Tuning an antibody against a Pseudohoeflea NUDIX protein

The surface covered by this antibody Fv combines a helix, the edges of several strands and the loops around them, with acidic side chains lying among arginines and prolines. It belongs to a NUDIX domain-containing protein from Pseudohoeflea, and the sequence shown may be a single domain. All structures and binding outcomes here are computer predictions, and none has been measured experimentally.

Target sequence: MNTETPRAVSAIVRRGEHYLLVLRANPPARNMYAFPGGRVDPNEDAKTAAMRELAEETGIIATEARAYATYDLTADRQADEPHYHLTVFEVTEPGTVEPVAMDDAAALGWFRISETGKLSMPASMHACFAKLAAGRV

Starting antibody: VH: EVQLQESGPGLVQPSQSLSITCTVSGFSGKVYRDHWVRQSPGKGLEWLGVIYTGIYTSYNAAFISRLSISKDNSKSQVFFKMNSLQTNDTAIYFCVRSYRRDYNLAYWGQGTLVTVSA VL: DVLMTQTPLSLPVSLGDQASISCRSSQTLLDYEGNNMLEWYLQKPGQSPKLLIYKLSNRYSGVPDRFSGSGSGTDFTLKISRVEAADLGVYYCFQNVRSPWTFGGGTKLEIK

Predicted complex (target, then binder):
């Protein structure tokens, strides 16, 4: 009997007052905005996975990443969807590359925190932006 | 048409290093990952590791101490290096390309036989 | 490691028969997106493996609809509704969600 909860990661990219979000093409959270991210692959630590997913989805190569928040995503899902643990990382990146929606991202955009309340996002993203807003006062 | 072709030494002596080059042709523009898989009579098919778009790699823990995967995008080549070979490393070695979105092993080379013998 | 156990090791058939191959994993194979990350490959003699089924039940491009994959939990099945000569070879299940990615030991589909 397997009791291990799947692991996922995401990357916060901030430039000025704007945060990079991707429109998800696939479950979980299909057709919702979220930070760039995905699953942790074989023999890969979570920090590396976050930076790798950012590069694959957007073309941005981060130089550092720091764990920011963790969420249990049963609260974001309908009853028949699987549970997973999400670790969100803040990344450091040069700020010179224009991101391009790639592969699993249907679109991308830059949003101020004040603009995120109107977006279709999972509850964990709203919670994460609330935390980000509190830290920036 | 995507084609992958492995080029390796054929015969290697115990304790030596193995280097294999995979040349990819017919590929256009998508986000991809390049894997190495081997097939031996004793252990069947074994996934060895992957190199992602960019600079990142991930290895099967059983091989991580002696395995290195790298690439040269300007030549459309992927490189496999494994140190400290023993006779049970005798296998057919494949390079394999997957698309990031699907994670499936869709494009395989023909494989190259590597025999480790004194 | 996730152990992938295939049964039977050898499956003799007559052409036109239905064939069924089982794979059991030592853990569930769901990813964070809810996909069941089970794949099936066919390796014909002298060839590299070819992808047939991904994410449990999706046929790869060009794979005939007589191939179907199914399963739940840790039990998985590949069915071939009418075996043709081109279907003979060794079938492997494969998981790509737990480190390291692992293959089953194979099931040889062969003529009686």

H: and L: mark heavy- and light-chain residues, numbered sequentially along each chain, and residues without a prefix belong to the target. Each round is compared with the template, the best design so far.

Problem: H:Arg100, in CDR-H3, forms salt bridges with Glu53, Glu56, Glu57, Asp103 and Asp104. L:Tyr32, in CDR-L1, rests against Ala8, Pro28, Gly38, Arg39 and Tyr84. What follows from changing H:arginine 100 to histidine and L:tyrosine 32 to leucine?

Solution: The pair is predicted to be very harmful, and no reliable pose emerges. Histidine is shorter and mostly uncharged, so it probably serves the acidic cluster poorly, while leucine lacks tyrosine's broad ring. Either could be responsible.

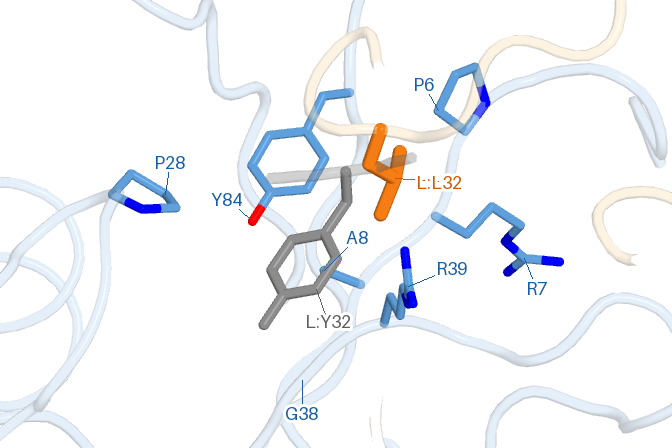
L:tyrosine 32 to leucine near Pro28, Arg39 and Tyr84, with the old side chain gray, the new one orange and target residues blue. Here and below, any dashes link polar atoms that lie close in one sampled model; the discussion ignores those that don't recur across predictions.

Problem: In CDR-H1, H:Val31 lies against Glu56, Met102 and Asp103, and H:Arg33 pairs with Asp41 and Glu56. How do H:valine 31 to histidine and H:arginine 33 to histidine fare?

Solution: This variant is far inferior by the score and cannot be placed with confidence. Crowding at position 31, lost charge at position 33, or both may explain it.

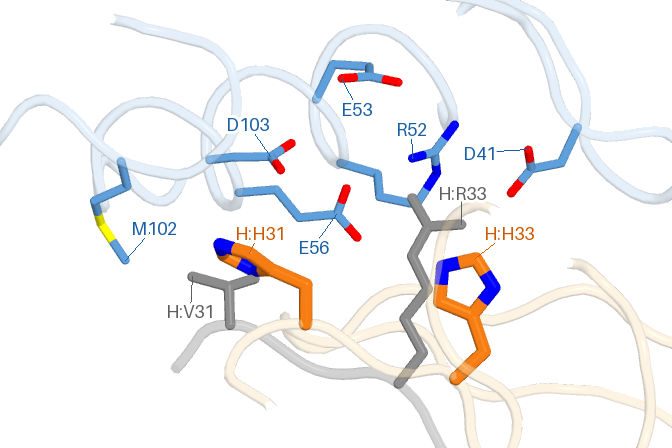
H:valine 31 to histidine and H:arginine 33 to histidine near Asp41, Glu56, Met102 and Asp103.

Problem: What about H:valine 31 to isoleucine alone, adding one carbon beside Glu56, Met102 and Asp103?

Solution: The replacement is expected to reduce affinity, and the pose is again uncertain. The site seems to have little room for a larger side chain.

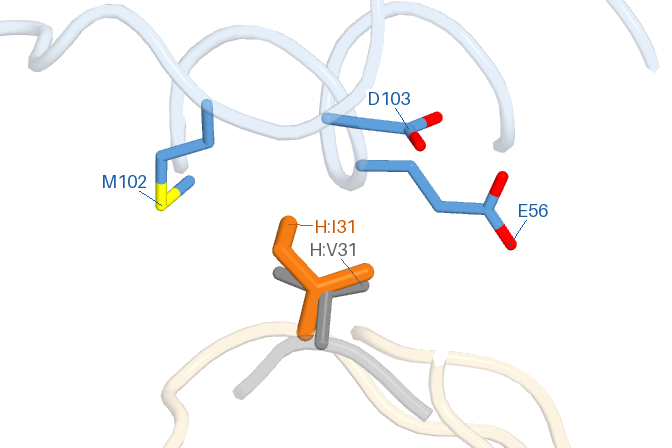
H:valine 31 to isoleucine beside Glu56, Met102 and Asp103.

Problem: H:Ile55, in CDR-H2, has no lasting target contact, and L:Gln27, in CDR-L1, only grazes Glu4. What comes of H:isoleucine 55 to proline with L:glutamine 27 to asparagine?

Solution: Together they are predicted to be helpful, and both enter the template. The antibody shifts, with H:Pro55 settling against Ile61 and L:Asn27 brushing Met1. H:Tyr56 gains a hydrogen bond to the Ala62 backbone and L:Glu33 a salt bridge with Arg39, while H:Ser58 loses its bond to the Pro42 backbone. Proline may stiffen the loop while offering a nonpolar surface, though this round cannot divide the credit.

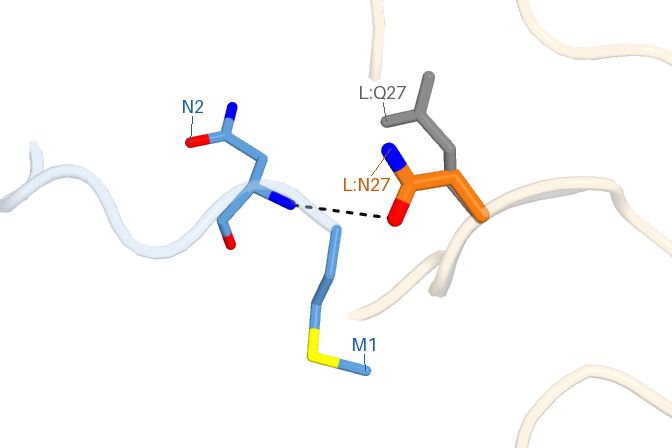
L:glutamine 27 to asparagine near Met1 and Asn2, with the two models superposed.

Problem: L:Asn27 is at the very edge of Met1. What does the reversal, L:asparagine 27 to glutamine, do?

Solution: It is predicted to be harmless but no real gain, so the template keeps asparagine. Glutamine finds no persistent partner, which suggests that H:Pro55 supplied most of the previous improvement.

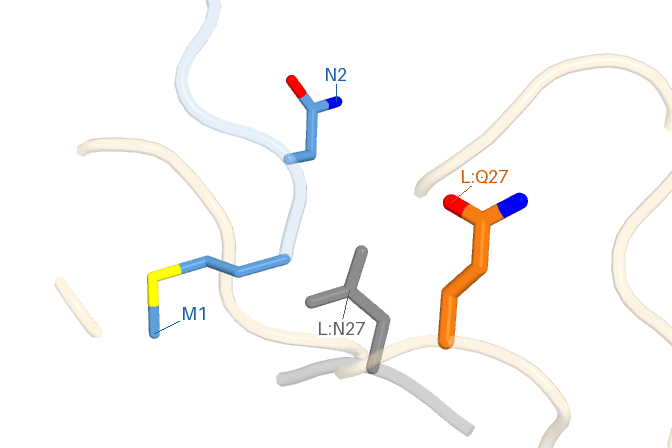
L:asparagine 27 to glutamine near Met1 and Asn2.

Problem: H:Tyr52, in CDR-H2, leans on Arg52, and H:Arg100 bridges Glu53, Glu56, Asp103 and Asp104. What is the effect of H:tyrosine 52 to phenylalanine with H:arginine 100 to serine?

Solution: A large drop in affinity is expected, and no dependable pose is found. Phenylalanine keeps the ring, whereas serine gives up both charge and reach. The arginine is therefore the likelier loss, although the missing tyrosine hydroxyl may also matter.

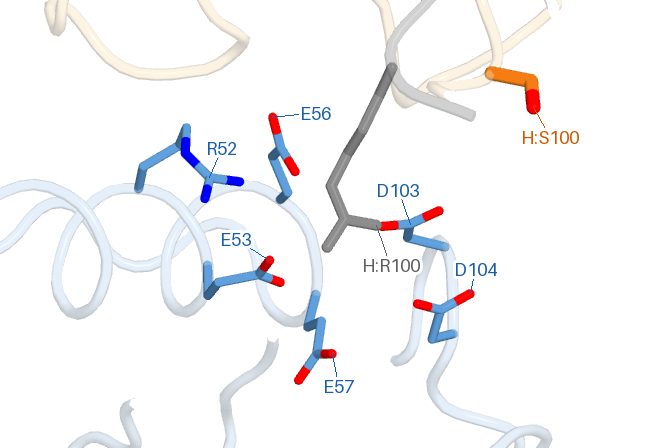
H:arginine 100 to serine among Glu53, Glu56, Glu57, Asp103 and Asp104.

Problem: L:Thr28, in CDR-L1, touches Met1. Does L:threonine 28 to valine make a difference?

Solution: The two designs are about level by the score, and the template stands. Valine does not hold the Met1 contact, so this touch at the target's terminus probably contributes little.

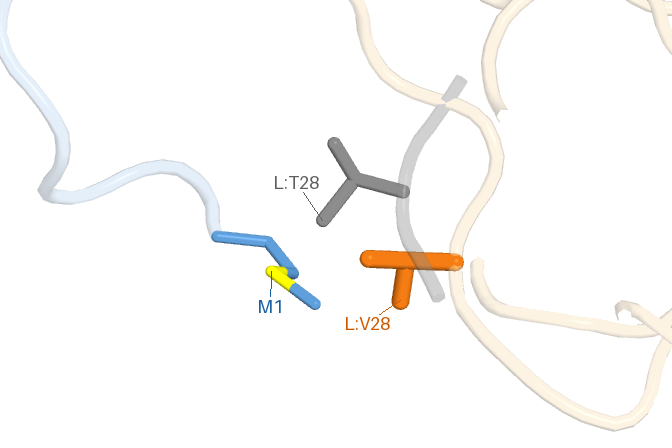
L:threonine 28 to valine near Met1.

Problem: H:Tyr56, in CDR-H2, covers Met51 and Arg52 and bonds to the Ala62 backbone. H:Tyr103, in CDR-H3, lies against Asp41 and hydrogen-bonds to it. How does the design respond to H:tyrosine 56 to lysine and H:tyrosine 103 to valine?

Solution: These replacements are predicted to be very harmful, leaving the binding mode unresolved. Lysine would bring positive charge near Arg52, and valine cannot supply a side-chain hydrogen bond. Both also remove a ring, and their effects cannot be separated.

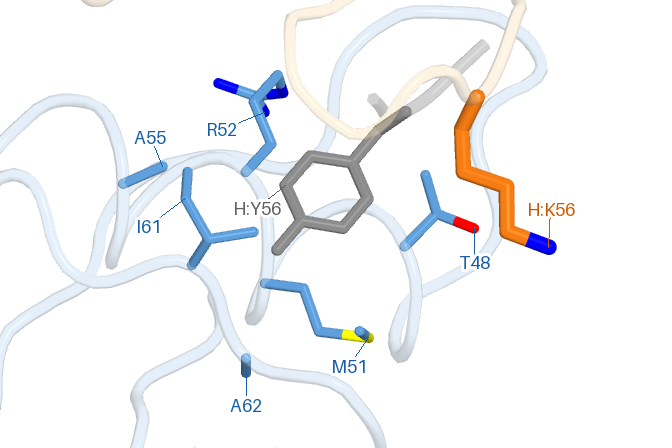
H:tyrosine 56 to lysine near Met51, Arg52 and Ala62.

Problem: H:Thr57, in CDR-H2, skims Thr48, and L:Trp101, in CDR-L3, sits against Asn43. What happens with H:threonine 57 to lysine and L:tryptophan 101 to arginine?

Solution: The pair is expected to enhance affinity, and both join the template. H:Lys57 has no regular partner, and L:Arg101 only lightly meets Asp41 and Pro42. Elsewhere, H:Tyr99 bonds to Asp103 and CDR-H3 fits against Glu57 and Asp104, although the H:Arg100–Asp104 salt bridge and H:Tyr56–Ala62 bond disappear. Added positive charge may suit this acidic surface, but the direct contacts explain little.

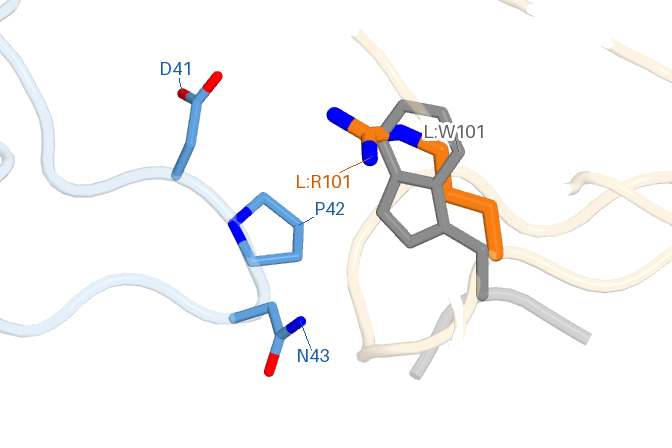
L:tryptophan 101 to arginine near Asp41, Pro42 and Asn43.

Problem: H:Arg101, in CDR-H3, contacts Asn26 and Asp103 and forms a salt bridge with Asp104. L:Arg98, in CDR-L3, grazes Pro42. What results from H:arginine 101 to tyrosine and L:arginine 98 to valine?

Solution: The variant is inferior by the score. H:Tyr101 retains only Asn26, while L:Val98 still brushes Pro42. H:Arg100 regains its bridge to Asp104, apparently without making up for the lost positive charge.

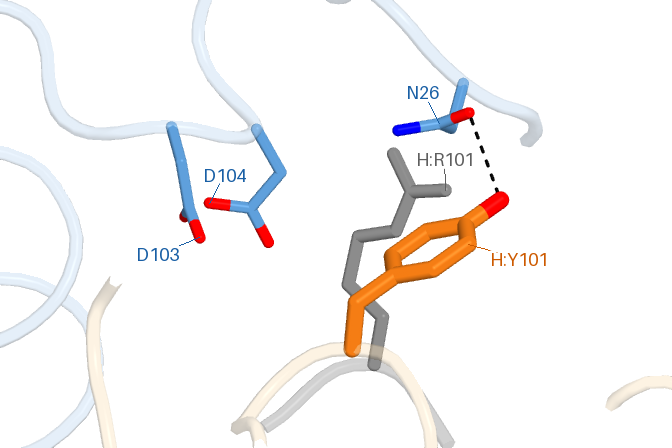
H:arginine 101 to tyrosine near Asn26, Asp103 and Asp104.

Problem: H:Tyr52 now hydrogen-bonds to Asp41 as well as resting on Arg52, and L:Tyr32 meets Pro6, Arg39 and Tyr84. Where do H:tyrosine 52 to glycine and L:tyrosine 32 to arginine lead?

Solution: They are expected to reduce affinity sharply, and no convincing pose remains. Glycine removes both ring and hydroxyl, and the new arginine might be repelled by Arg39. Either loss of tyrosine could be to blame.

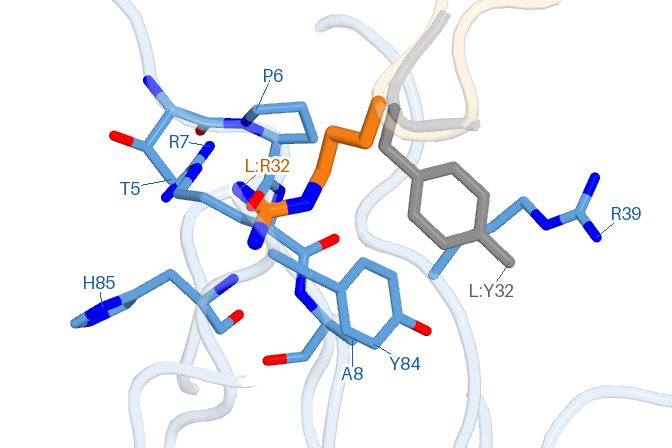
L:tyrosine 32 to arginine near Pro6, Arg39 and Tyr84, with the two models superposed.

Problem: H:Val31 still sits against Glu56, Met102 and Asp103. How does H:valine 31 to glutamate compare?

Solution: This replacement is predicted to be harmful. H:Glu31 keeps Met102 and Asp103 but loses Glu56, and the H:Tyr99–Asp103 bond goes too. Like histidine and isoleucine, glutamate may be too large here, and its acidic neighbours probably repel it as well.

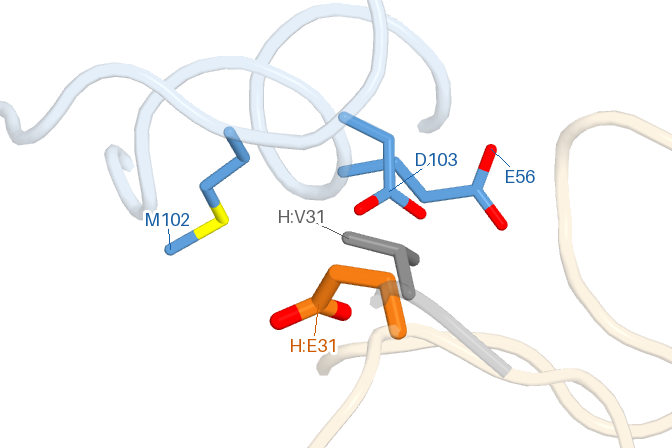
H:valine 31 to glutamate beside Glu56, Met102 and Asp103.

Problem: H:Arg33 bridges Asp41 and Glu56, and H:Arg101 pairs with Asp104. What do H:arginine 33 to lysine and H:arginine 101 to tyrosine do together?

Solution: By the score, the result is far inferior. H:Lys33 holds Asp41 but misses Glu56, and H:Tyr101 touches Asp103 and Asp104 without a salt bridge. The earlier variant with H:Tyr101 suffers less, hinting that position 33 needs arginine's broad, forked tip as well as its charge, though neither round isolates a replacement.

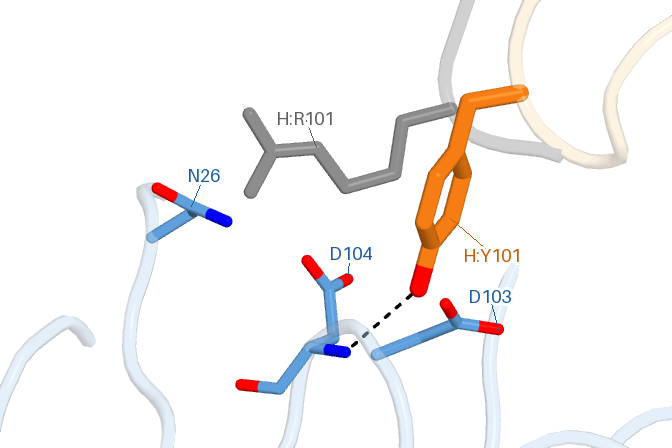
H:arginine 101 to tyrosine beside Asn26, Asp103 and Asp104.

Problem: L:Pro100, in CDR-L3, makes no sustained contact with the target. What does L:proline 100 to asparagine bring?

Solution: It is superior by the score and becomes part of the template. L:Asn100 hydrogen-bonds to Asn43, and H:Ser58 bonds to that residue's backbone. L:Ser99 loses its close fit with Pro42 and Asn43, and H:Tyr99 its bond to Asp103. The gain plausibly comes from an amide that can pair with Asn43 as proline cannot.

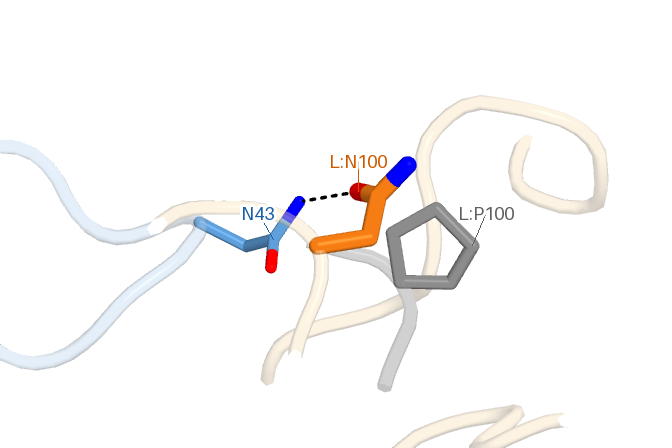
L:proline 100 to asparagine beside Asn43.

This design is the best overall, far superior to the start by the score, and its interface is modelled with confidence. It carries H:Pro55, H:Lys57, L:Asn27, L:Asn100 and L:Arg101, which now forms a salt bridge with Asp41.

Final antibody: VH: EVQLQESGPGLVQPSQSLSITCTVSGFSGKVYRDHWVRQSPGKGLEWLGVIYTGPYKSYNAAFISRLSISKDNSKSQVFFKMNSLQTNDTAIYFCVRSYRRDYNLAYWGQGTLVTVSA VL: DVLMTQTPLSLPVSLGDQASISCRSSNTLLDYEGNNMLEWYLQKPGQSPKLLIYKLSNRYSGVPDRFSGSGSGTDFTLKISRVEAADLGVYYCFQNVRSNRTFGGGTKLEIK

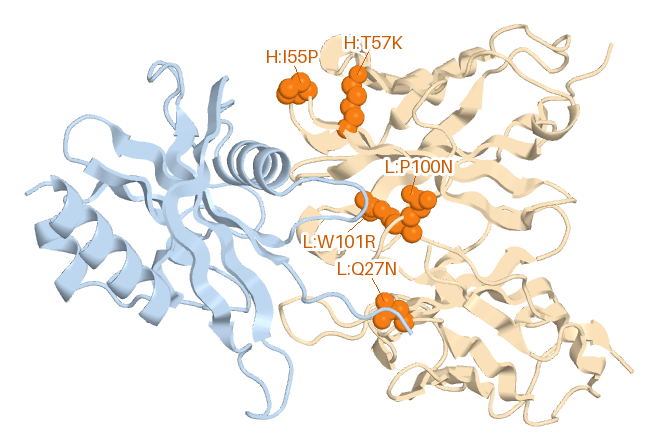
The final complex, with the target pale blue, the antibody pale orange and side chains that differ from the start as orange spheres.

The predictions favor long, positive side chains facing the target's acids: H:Arg100 at Glu53, Glu56, Glu57, Asp103 and Asp104, H:Arg33 at Asp41, Glu53 and Glu56, H:Arg101 beside Asp104, and L:Arg101 at Asp41. They favor keeping tyrosine at H:52 and H:56 against the helix around Arg52, and at H:103 and L:32 by Arg39, although the evidence for these arginines and tyrosines comes from paired replacements. Compact valine suits H:31, proline at H:55 suits Ile61, and asparagine at L:100 suits Asn43, while L:27 and L:28 appear tolerant. The changes to avoid are enlarging H:31 or making it acidic, shortening or neutralizing the interface arginines, and giving up the tyrosine rings, especially for positive charge near Arg39 or Arg52.